# Mutating an antibody against a Streptomyces DUF1918 protein

The starting design is an antibody Fv that sits against a DUF1918 domain-containing protein from Streptomyces, mainly through its second and third heavy-chain binding loops, CDR-H2 and CDR-H3.

Target: MSEYTEGDRVHLRNMAGGVMFNEKGHPITFRVVKVIEWENGSHNFVLHTHDRNAERMYGGSIGFPARTLKRAE

Starting design: VH: EVQLVESGAEVKKPGSSVKVSCKASGYTFNNYALHWVRQAPGQGLEWMGGIIPIFGVAYYAQKFQGRVTITADESTSTAYMELSSLRSEDTAVYYCARGLPNRSRPLDVWGQGTTVTVSS VL: QSALTQPASVSGSLGQSVTISCTGTSSDIGYLGYVSWYQQHPGKAPNLMIYENNRASGVSNRFSGSKSGNTASLTISGLQAEDEADYYCSSFSDFLERVFGGGTKLTVL

Modelled complex:
């Protein structure tokens, strides 16, 4: 089973492992809206957020691997 | 003044590899994704893959999986595409192009293209 | 064989309008349904013209985009000689790949 499922709240992590923040200095919270499973058993996660700028930049059809995510809450 | 400048033309033999560079300037390198799109002579555009440097995530078209490696060096604002096991059918112009990390968004800036010729 | 279908060529006279179609399956068009259009003159890199139904910065208002269902259209009004080029549509598929149409050669008569 994948590490995250639809409805999970997550943050995106940069390459250094740090959580991505919005323009107001708050961590950006995304919701997993789709889990894509590949033939080799790996997963990508499609994210959505109500933060308008973050949604334009990172949301929608982008598939993120689990290592770029951190559970929010 | 946003620019993508690619490395020079290459002539390669079948079975070898080629590595094309794409140096970005005029914008914050990590805030964007870089893509590679090729065009064989007289043919259309074919997406190969891309990288989102801020996340360290590379992704590839299934057709090229296993033959292409895309990397980036933030310190030099440069992306690289390496294509291995070259065949004559890989003769093409290889473009780098910029887009937002949201990959559904368009490719708004393109490099000048790198001609790679594969012949024996 | 391209995931997005475009006519191979279209033509029009100076001052007229032409429309280039781009059709794909829902999965090739992708979940969000965004389609972009690129112009390419011989020997040059493609230029972004339209994304969704918006013009890219600096693009003439003679260029407009629309979409109905799984068919996107690029309309060029008031044709000029410099509009003669190849035009490509593109989308991001449900399989996380950017796909292009086969291209349309526009000839201005």
């Amino acid at each position: 089973m994948s590490e995250y499922t639809e409805g999970d709240r997550v943050h995106l992590r940069n390459m250094a492992g740090g959580v991505m923040f919005n323009e107001k200095g708050h961590p950006i919270t995304f919701r997993v809206v789709k889990v894509i499973e590949w033939e080799n058993g790996s997963h990508n996660f499609v994210l959505h957020t109500h933060d308008r700028n973050a949604e334009r930049m990172y949301g929608g059809s982008i598939g993120f691997p689990a290592r770029t995510l951190k559970r929010a809450e | 003044e946003v620019q993508l400048v690619e490395s020079g033309a290459e002539v390669k033999k079948p079975g070898s590899s080629v590595k094309v560079s794409c140096k970005a300037s005029g914008y914050t390198f990590n805030n964007y994704a870089l893509h590679w799109v090729r065009q064989a002579p007289g043919q259309g555009l074919e997406w190969m893959g891309g990288i989102i440097p801020i996340f360290g995530v590379a992704y590839y078209a299934q057709k090229f999986q296993g033959r292409v490696t895309i990397t980036a060096d933030e310190s030099t604002s440069t992306a690289y595409m390496e294509l291995s096991s070259l065949r004559s059918e890989d003769t093409a112009v290889y473009y780098c192009a910029r887009g937002l990390p949201n990959r559904s968004r368009p490719l708004d800036v393109w490099g000048q293209g790198t001609t790679v010729t594969v012949s024996s | 064989q391209s995931a997005l279908t475009q006519p191979a060529s279209v033509s029009g006279s100076l001052g007229q309008s032409v429309t280039i179609s781009c059709t794909g399956t829902s999965s090739d068009i992708g979940y969000l349904g965004y389609v972009s259009w690129y112009q390419q003159h011989p020997g040059k890199a493609p230029n972004l013209m339209i994304y969704e139904n918006n013009r890219a910065s600096g693009v003439s208002n003679r260029f407009s985009g629309s979409k109905s269902g799984n068919t996107a259209s690029l309309t060029i009004s008031g044709l000029q000689a410099e509009d003669e080029a190849d035009y490509y549509c593109s989308s991001f598929s449900d399989f996380l790949e950017r796909v292009f149409g086969g291209g349309t050669k526009l000839t201005v008569l």

Numbering runs sequentially along each chain. CDR-H2 rests on a largely nonpolar patch including target L12, M20 and F64. CDR-H3 meets the target helix at E55 to Y58, and light-chain CDR-L3 reaches target I36, W38 and S61. All structures and binding changes here are computed, and none is confirmed by measurement.

## Light-chain F to K at position 95

F95, in CDR-L3, only grazes target W38. Is the lysine design going to bind worse? No, it is predicted to bind better, and K95 is carried forward. Lysine makes no lasting target contact, so contacts do not explain the gain.

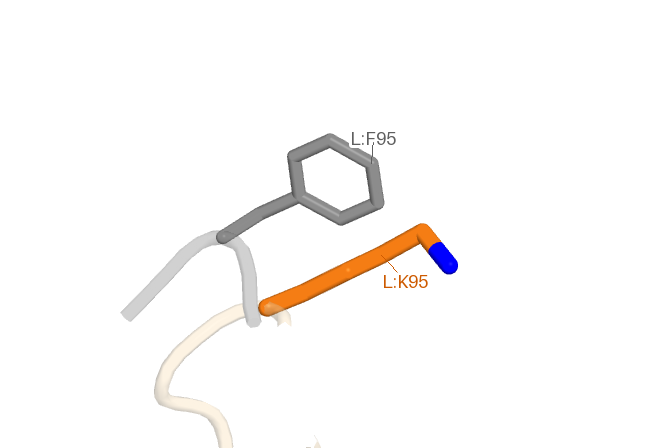
Light-chain F to K at position 95, old side chain gray and new orange; target residues, blue in other close-ups, are too distant to appear. Dashes in these pictures mark polar contacts in a single prediction; the discussion ignores those that don't recur across predictions.

## Heavy-chain P to L at position 101

P101, in CDR-H3, lies against target M57 and Y58. Does binding get worse or better with leucine? Much worse, most likely. The model cannot place the antibody reliably, perhaps because the loop depends on proline's rigid ring for its shape.

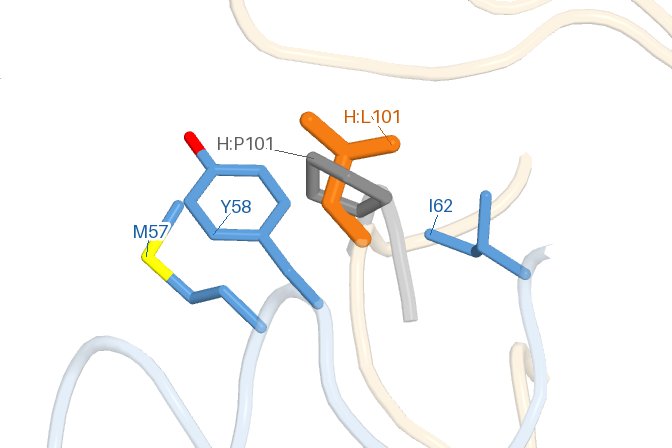
Heavy-chain P to L at position 101, with target M57, Y58 and I62.

## Heavy-chain R to A at position 105

R105, in CDR-H3, leans on target R56. Could alanine cost the antibody some of its grip? Yes, the predicted grip loosens greatly, and no dependable binding arrangement emerges. A methyl group is probably too short to replace arginine's packing.

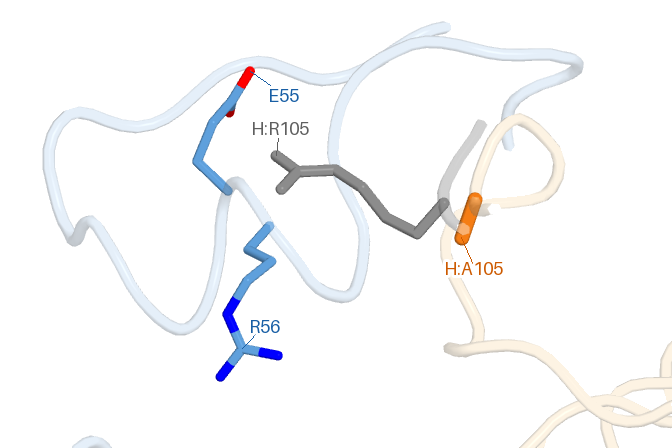
Heavy-chain R to A at position 105, with target E55 and R56.

## Heavy-chain N to L at position 102

N102, in CDR-H3, hydrogen-bonds to target S61 and the backbone of target E55, R56, M57 and G59. With leucine, does the antibody attach better? No, it is expected to attach far less well, and its placement becomes uncertain. Leucine is similar in size but lacks the amide that seems to secure the end of the target helix.

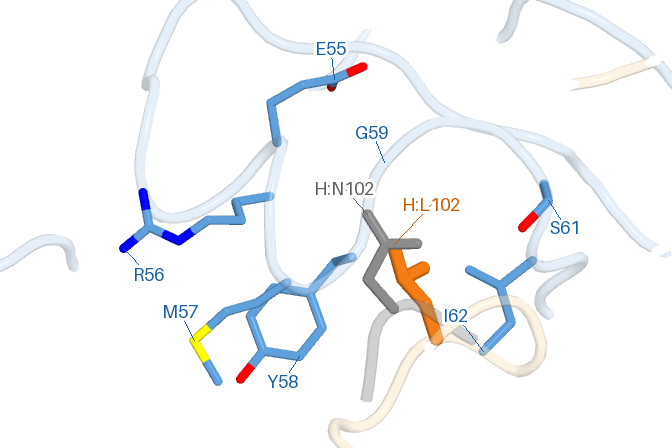
Heavy-chain N to L at position 102, with target E55 to G59 and S61.

## Heavy-chain V to Y at position 57

V57, in CDR-H2, touches target P65. Can the tyrosine design out-bind the best design so far? No, it is predicted to fall short. Tyrosine still meets P65 and hydrogen-bonds to the target G63 backbone, but heavy-chain N102 loses its bond to target E55 and its packing against M57. The larger ring may shift the antibody at CDR-H3's expense.

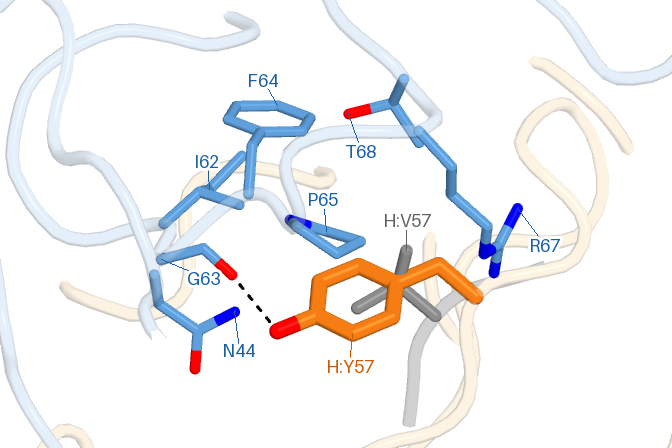
Heavy-chain V to Y at position 57, with target G63, F64 and P65.

## Heavy-chain P to R at position 101

Is trading proline, which rests on target M57 and Y58, for arginine bad news for binding? Yes, the prediction is bad news. Arginine keeps both contacts and hydrogen-bonds to Y58, but heavy-chain L100 loses target R56 and M57. Removing proline probably disturbs the loop, with arginine compensating better than leucine.

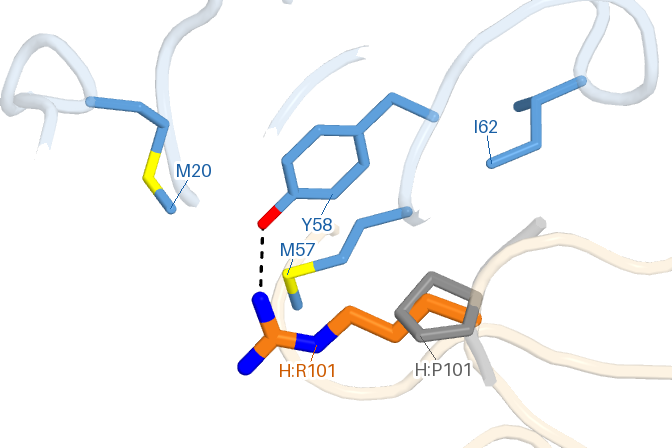
Heavy-chain P to R at position 101, with target M20, M57 and Y58.

## Heavy-chain I to F at position 54

I54, in CDR-H2, nestles against target N14 and M20 and shares a backbone hydrogen bond with M15. Is the phenylalanine design going to bind worse? Yes, far worse in the model. All these contacts survive, leaving the drop unexplained.

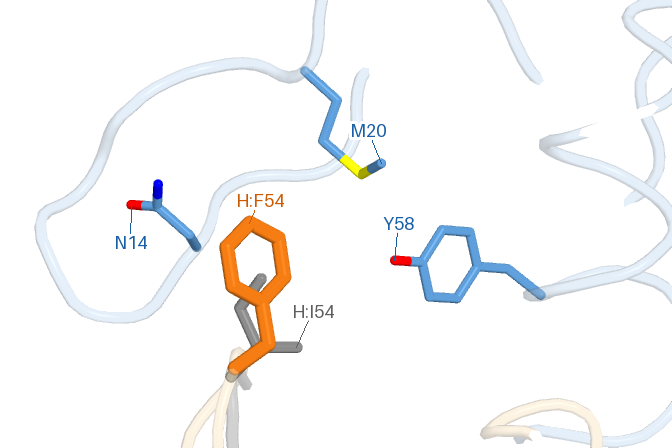
Heavy-chain I to F at position 54, with target N14, M20 and Y58.

## Heavy-chain S to T at position 104

S104, in CDR-H3, just brushes target S61. Does threonine make binding worse or better? Better, most likely, and T104 joins light-chain K95 in the best design so far. Threonine only skims target I62, but heavy-chain N102 gains packing against target Y58 and G59, and heavy-chain R103 against I62, while some CDR-H2 contacts lapse. The branched side chain may help by steadying its loop.

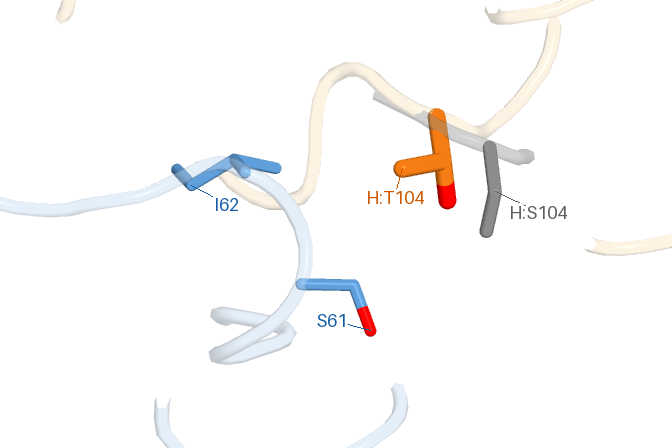
Heavy-chain S to T at position 104, with target S61 and I62.

## Heavy-chain I to F at position 54, alongside T104

I54 now touches target M20 and keeps its backbone bond to M15. Could phenylalanine weaken the grip in this setting? Yes, the computed grip loosens sharply again. The ring retains those contacts and adds target N14, while heavy-chain N102 trades some partners for others. A bulky, flat side chain may fit this spot poorly.

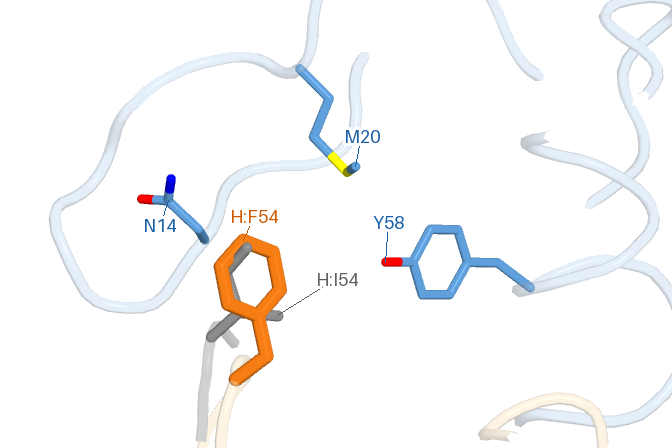
Heavy-chain I to F at position 54, with target N14, M20 and Y58.

## Heavy-chain I to D at position 54

Aspartate puts a charge where isoleucine meets target M20. Does the antibody attach better than before? No, it is predicted to attach much less well. Aspartate keeps the backbone bond to target M15 and touches N14, but loses M20. Together with phenylalanine, this suggests that both nonpolar character and shape matter here.

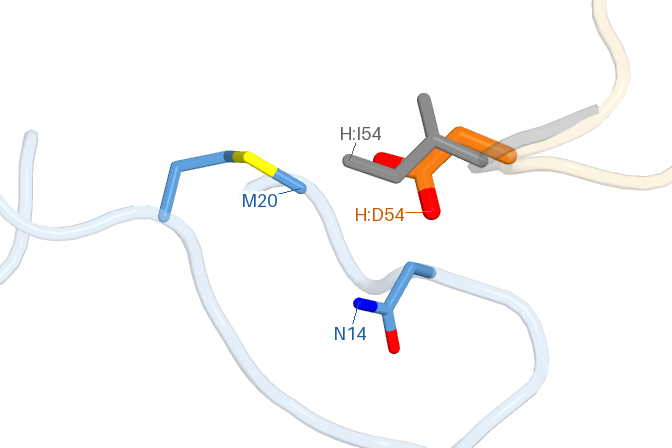
Heavy-chain I to D at position 54, with target N14 and M20.

## Light-chain F to W at position 92

F92, in CDR-L3, now sits against target I62. Can the tryptophan design out-bind the best design so far? No, its modelled binding falls short. Tryptophan touches and hydrogen-bonds to target S61 instead, and heavy-chain Y59 loses its bond to target G63. The new polar contact apparently cannot make up for these losses.

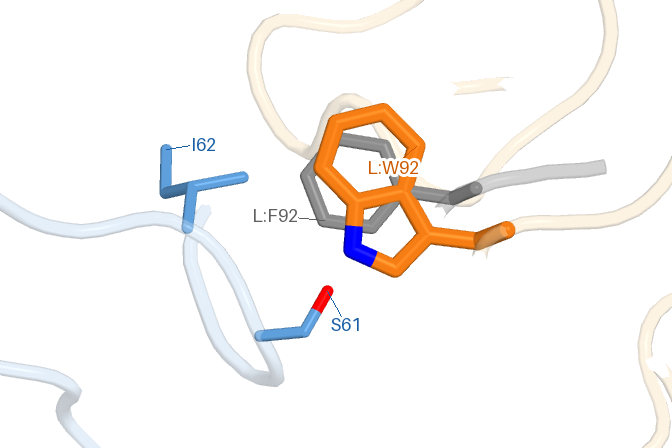
Light-chain F to W at position 92, with target S61 and I62.

## Heavy-chain N to S at position 102

N102 bonds to the backbone of target E55, R56 and M57 and also touches Y58 and G59. Is serine bad news for binding? Yes, very bad news by prediction, with no trustworthy placement of the antibody. Serine is polar but shorter, so this result and leucine's suggest a need for both reach and hydrogen bonding.

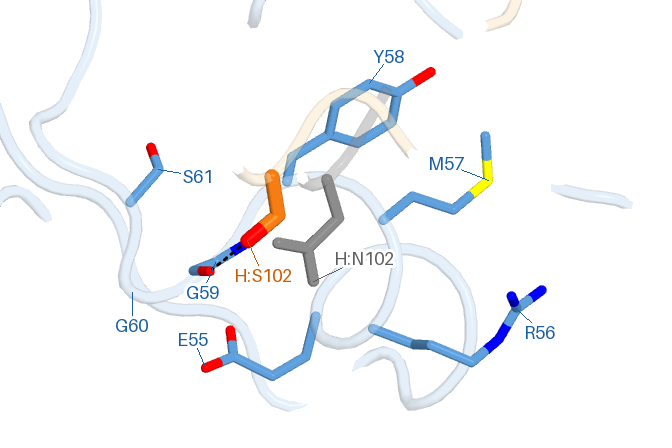
Heavy-chain N to S at position 102, with target E55 to S61.

## Heavy-chain R to F at position 103

R103, in CDR-H3, lies on target I62 and hydrogen-bonds to its backbone. Is the phenylalanine design going to bind worse? No, it is predicted to bind far better, and F103 is carried forward. The hydrogen bond goes, the packing stays, and CDR-H2 regains contacts with target N14 and R67. An uncharged ring probably suits the greasy I62 side chain better than arginine, which is costly to pull out of water.

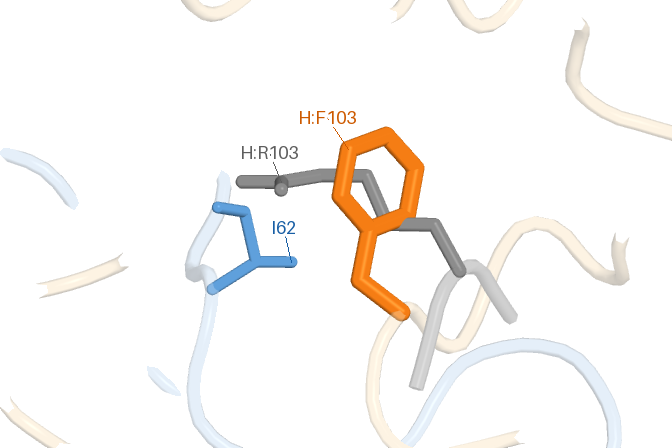
Heavy-chain R to F at position 103, with target I62.

## Heavy-chain R to W at position 105

R105 still rests against target R56. Does binding get worse or better with tryptophan? Far worse, most likely. Tryptophan keeps that contact and adds a bond to the R56 backbone, while heavy-chain N102 loses target Y58. These small shifts hardly explain so large a drop.

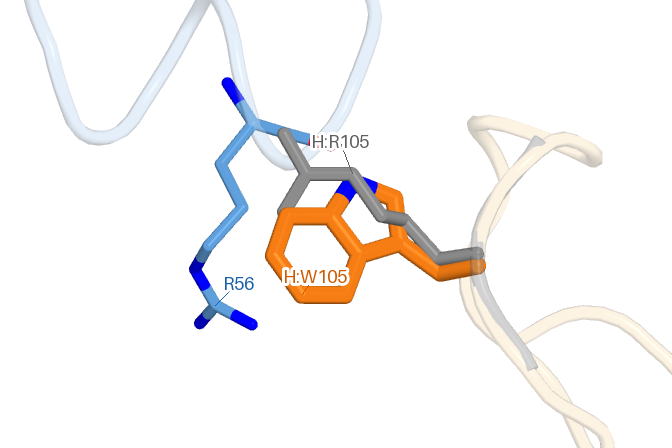
Heavy-chain R to W at position 105, with target R56.

## Light-chain L to W at position 96

L96, in CDR-L3, contacts target I36, W38 and I62. Could tryptophan cost the antibody some grip? No, the predicted grip stays about as before, and leucine is retained. Tryptophan also reaches target K34, V46 and S61, but heavy-chain N102 loses target Y58, which may offset the wider coverage.

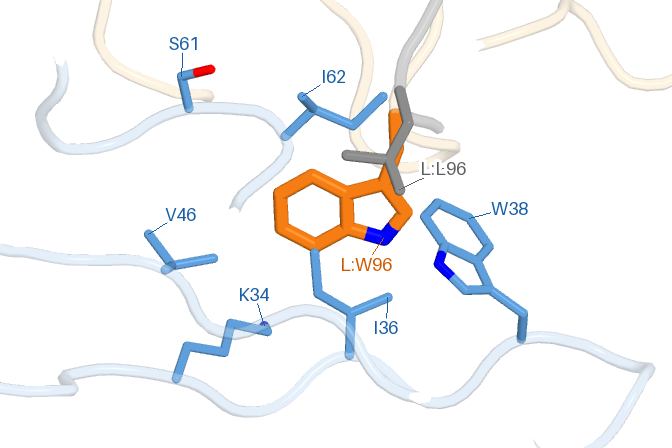
Light-chain L to W at position 96, with target K34, I36, W38, V46, S61 and I62.

## Heavy-chain N to K at position 31

N31, in CDR-H1, scarcely reaches target M57. With lysine, does the antibody attach better? No, it is expected to attach about as before, so asparagine stays. Lysine's contact with M57 is just as faint, suggesting that this peripheral position contributes little.

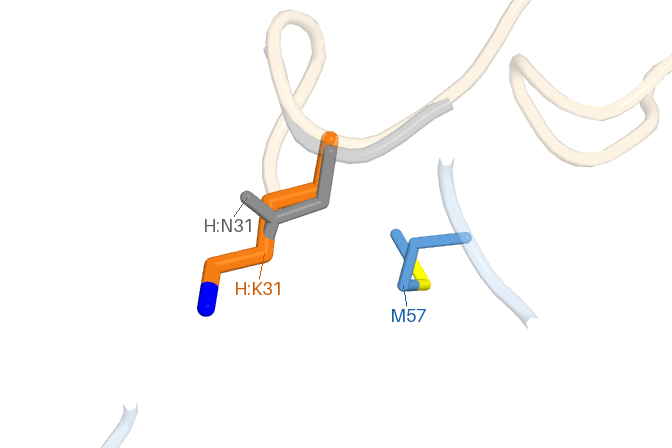
Heavy-chain N to K at position 31, with target M57.

## Heavy-chain Y to M at position 59

Y59, in CDR-H2, presses on target I62 and hydrogen-bonds to the G63 backbone. Can the methionine design out-bind the best design so far? No, its predicted binding is weaker. Methionine still touches I62 but lacks the hydroxyl that bonds to G63, and light-chain F92 loses target I62. Either loss could contribute.

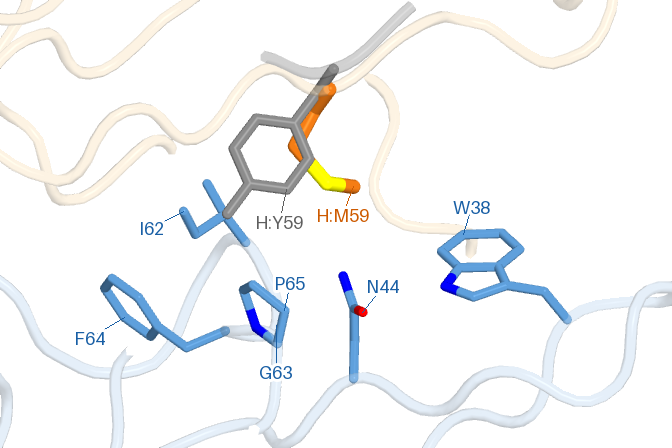
Heavy-chain Y to M at position 59, with target W38, I62 and G63.

## Heavy-chain R to A at position 105, alongside F103 and T104

R105 contacts target R56 in this setting too. Is shortening it to alanine bad news for binding? Yes, predicted binding again drops steeply. Alanine holds no stable target contact, and heavy-chain N102 loses its bond to target E55. Since tryptophan also fares poorly, arginine's shape or charge probably matters more than bulk alone.

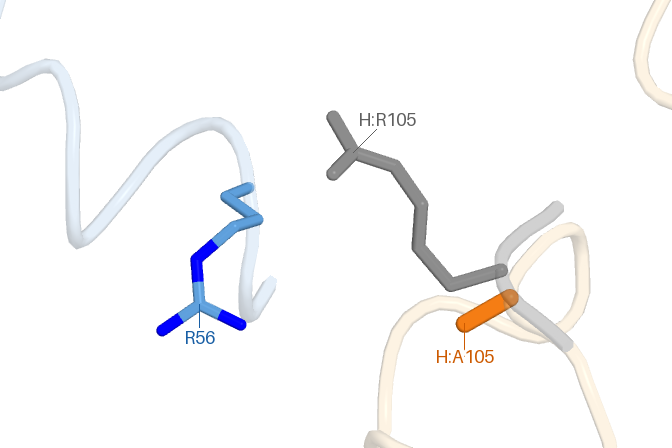
Heavy-chain R to A at position 105, with target R56.

## The best design and what this target wants

The best design overall combines three mutations: light-chain F to K at position 95, heavy-chain S to T at position 104 and heavy-chain R to F at position 103. It is predicted to bind far better than the starting design.

Final design: VH: EVQLVESGAEVKKPGSSVKVSCKASGYTFNNYALHWVRQAPGQGLEWMGGIIPIFGVAYYAQKFQGRVTITADESTSTAYMELSSLRSEDTAVYYCARGLPNFTRPLDVWGQGTTVTVSS VL: QSALTQPASVSGSLGQSVTISCTGTSSDIGYLGYVSWYQQHPGKAPNLMIYENNRASGVSNRFSGSKSGNTASLTISGLQAEDEADYYCSSFSDKLERVFGGGTKLTVL

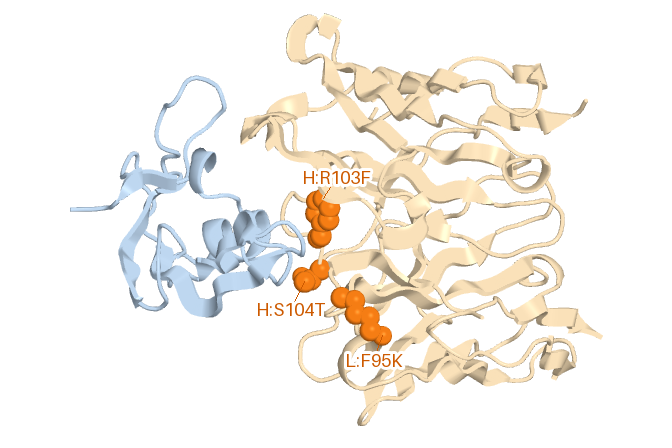
The whole final complex, target pale blue and antibody pale orange, with side chains that differ from the start as orange spheres.

At the target helix, the predictions favor a precisely shaped heavy-chain loop: rigid P101, the amide of N102 bonding to the target backbone, and L100 and R105 against target R56. Threonine is preferred to serine at heavy-chain position 104, despite little direct contact.

Around target I62, they favor aromatic packing from heavy-chain F103 and Y59 and light-chain F92, with the tyrosine also bonding to target G63. On the patch containing target M20, F64 and P65, they favor compact nonpolar residues at heavy-chain positions 54 and 57, beside the extensively packed but untested F55. In the light chain, lysine is preferred to phenylalanine at position 95, while leucine and tryptophan serve about equally at 96.

The predictions argue against replacing heavy-chain P101, N102 or R105, putting aspartate at heavy-chain position 54, or fitting larger aromatic side chains at heavy-chain positions 54 and 57 or light-chain position 92. An added hydrogen bond often comes with weaker predicted binding here, so judge each mutation by its effect on the whole interface.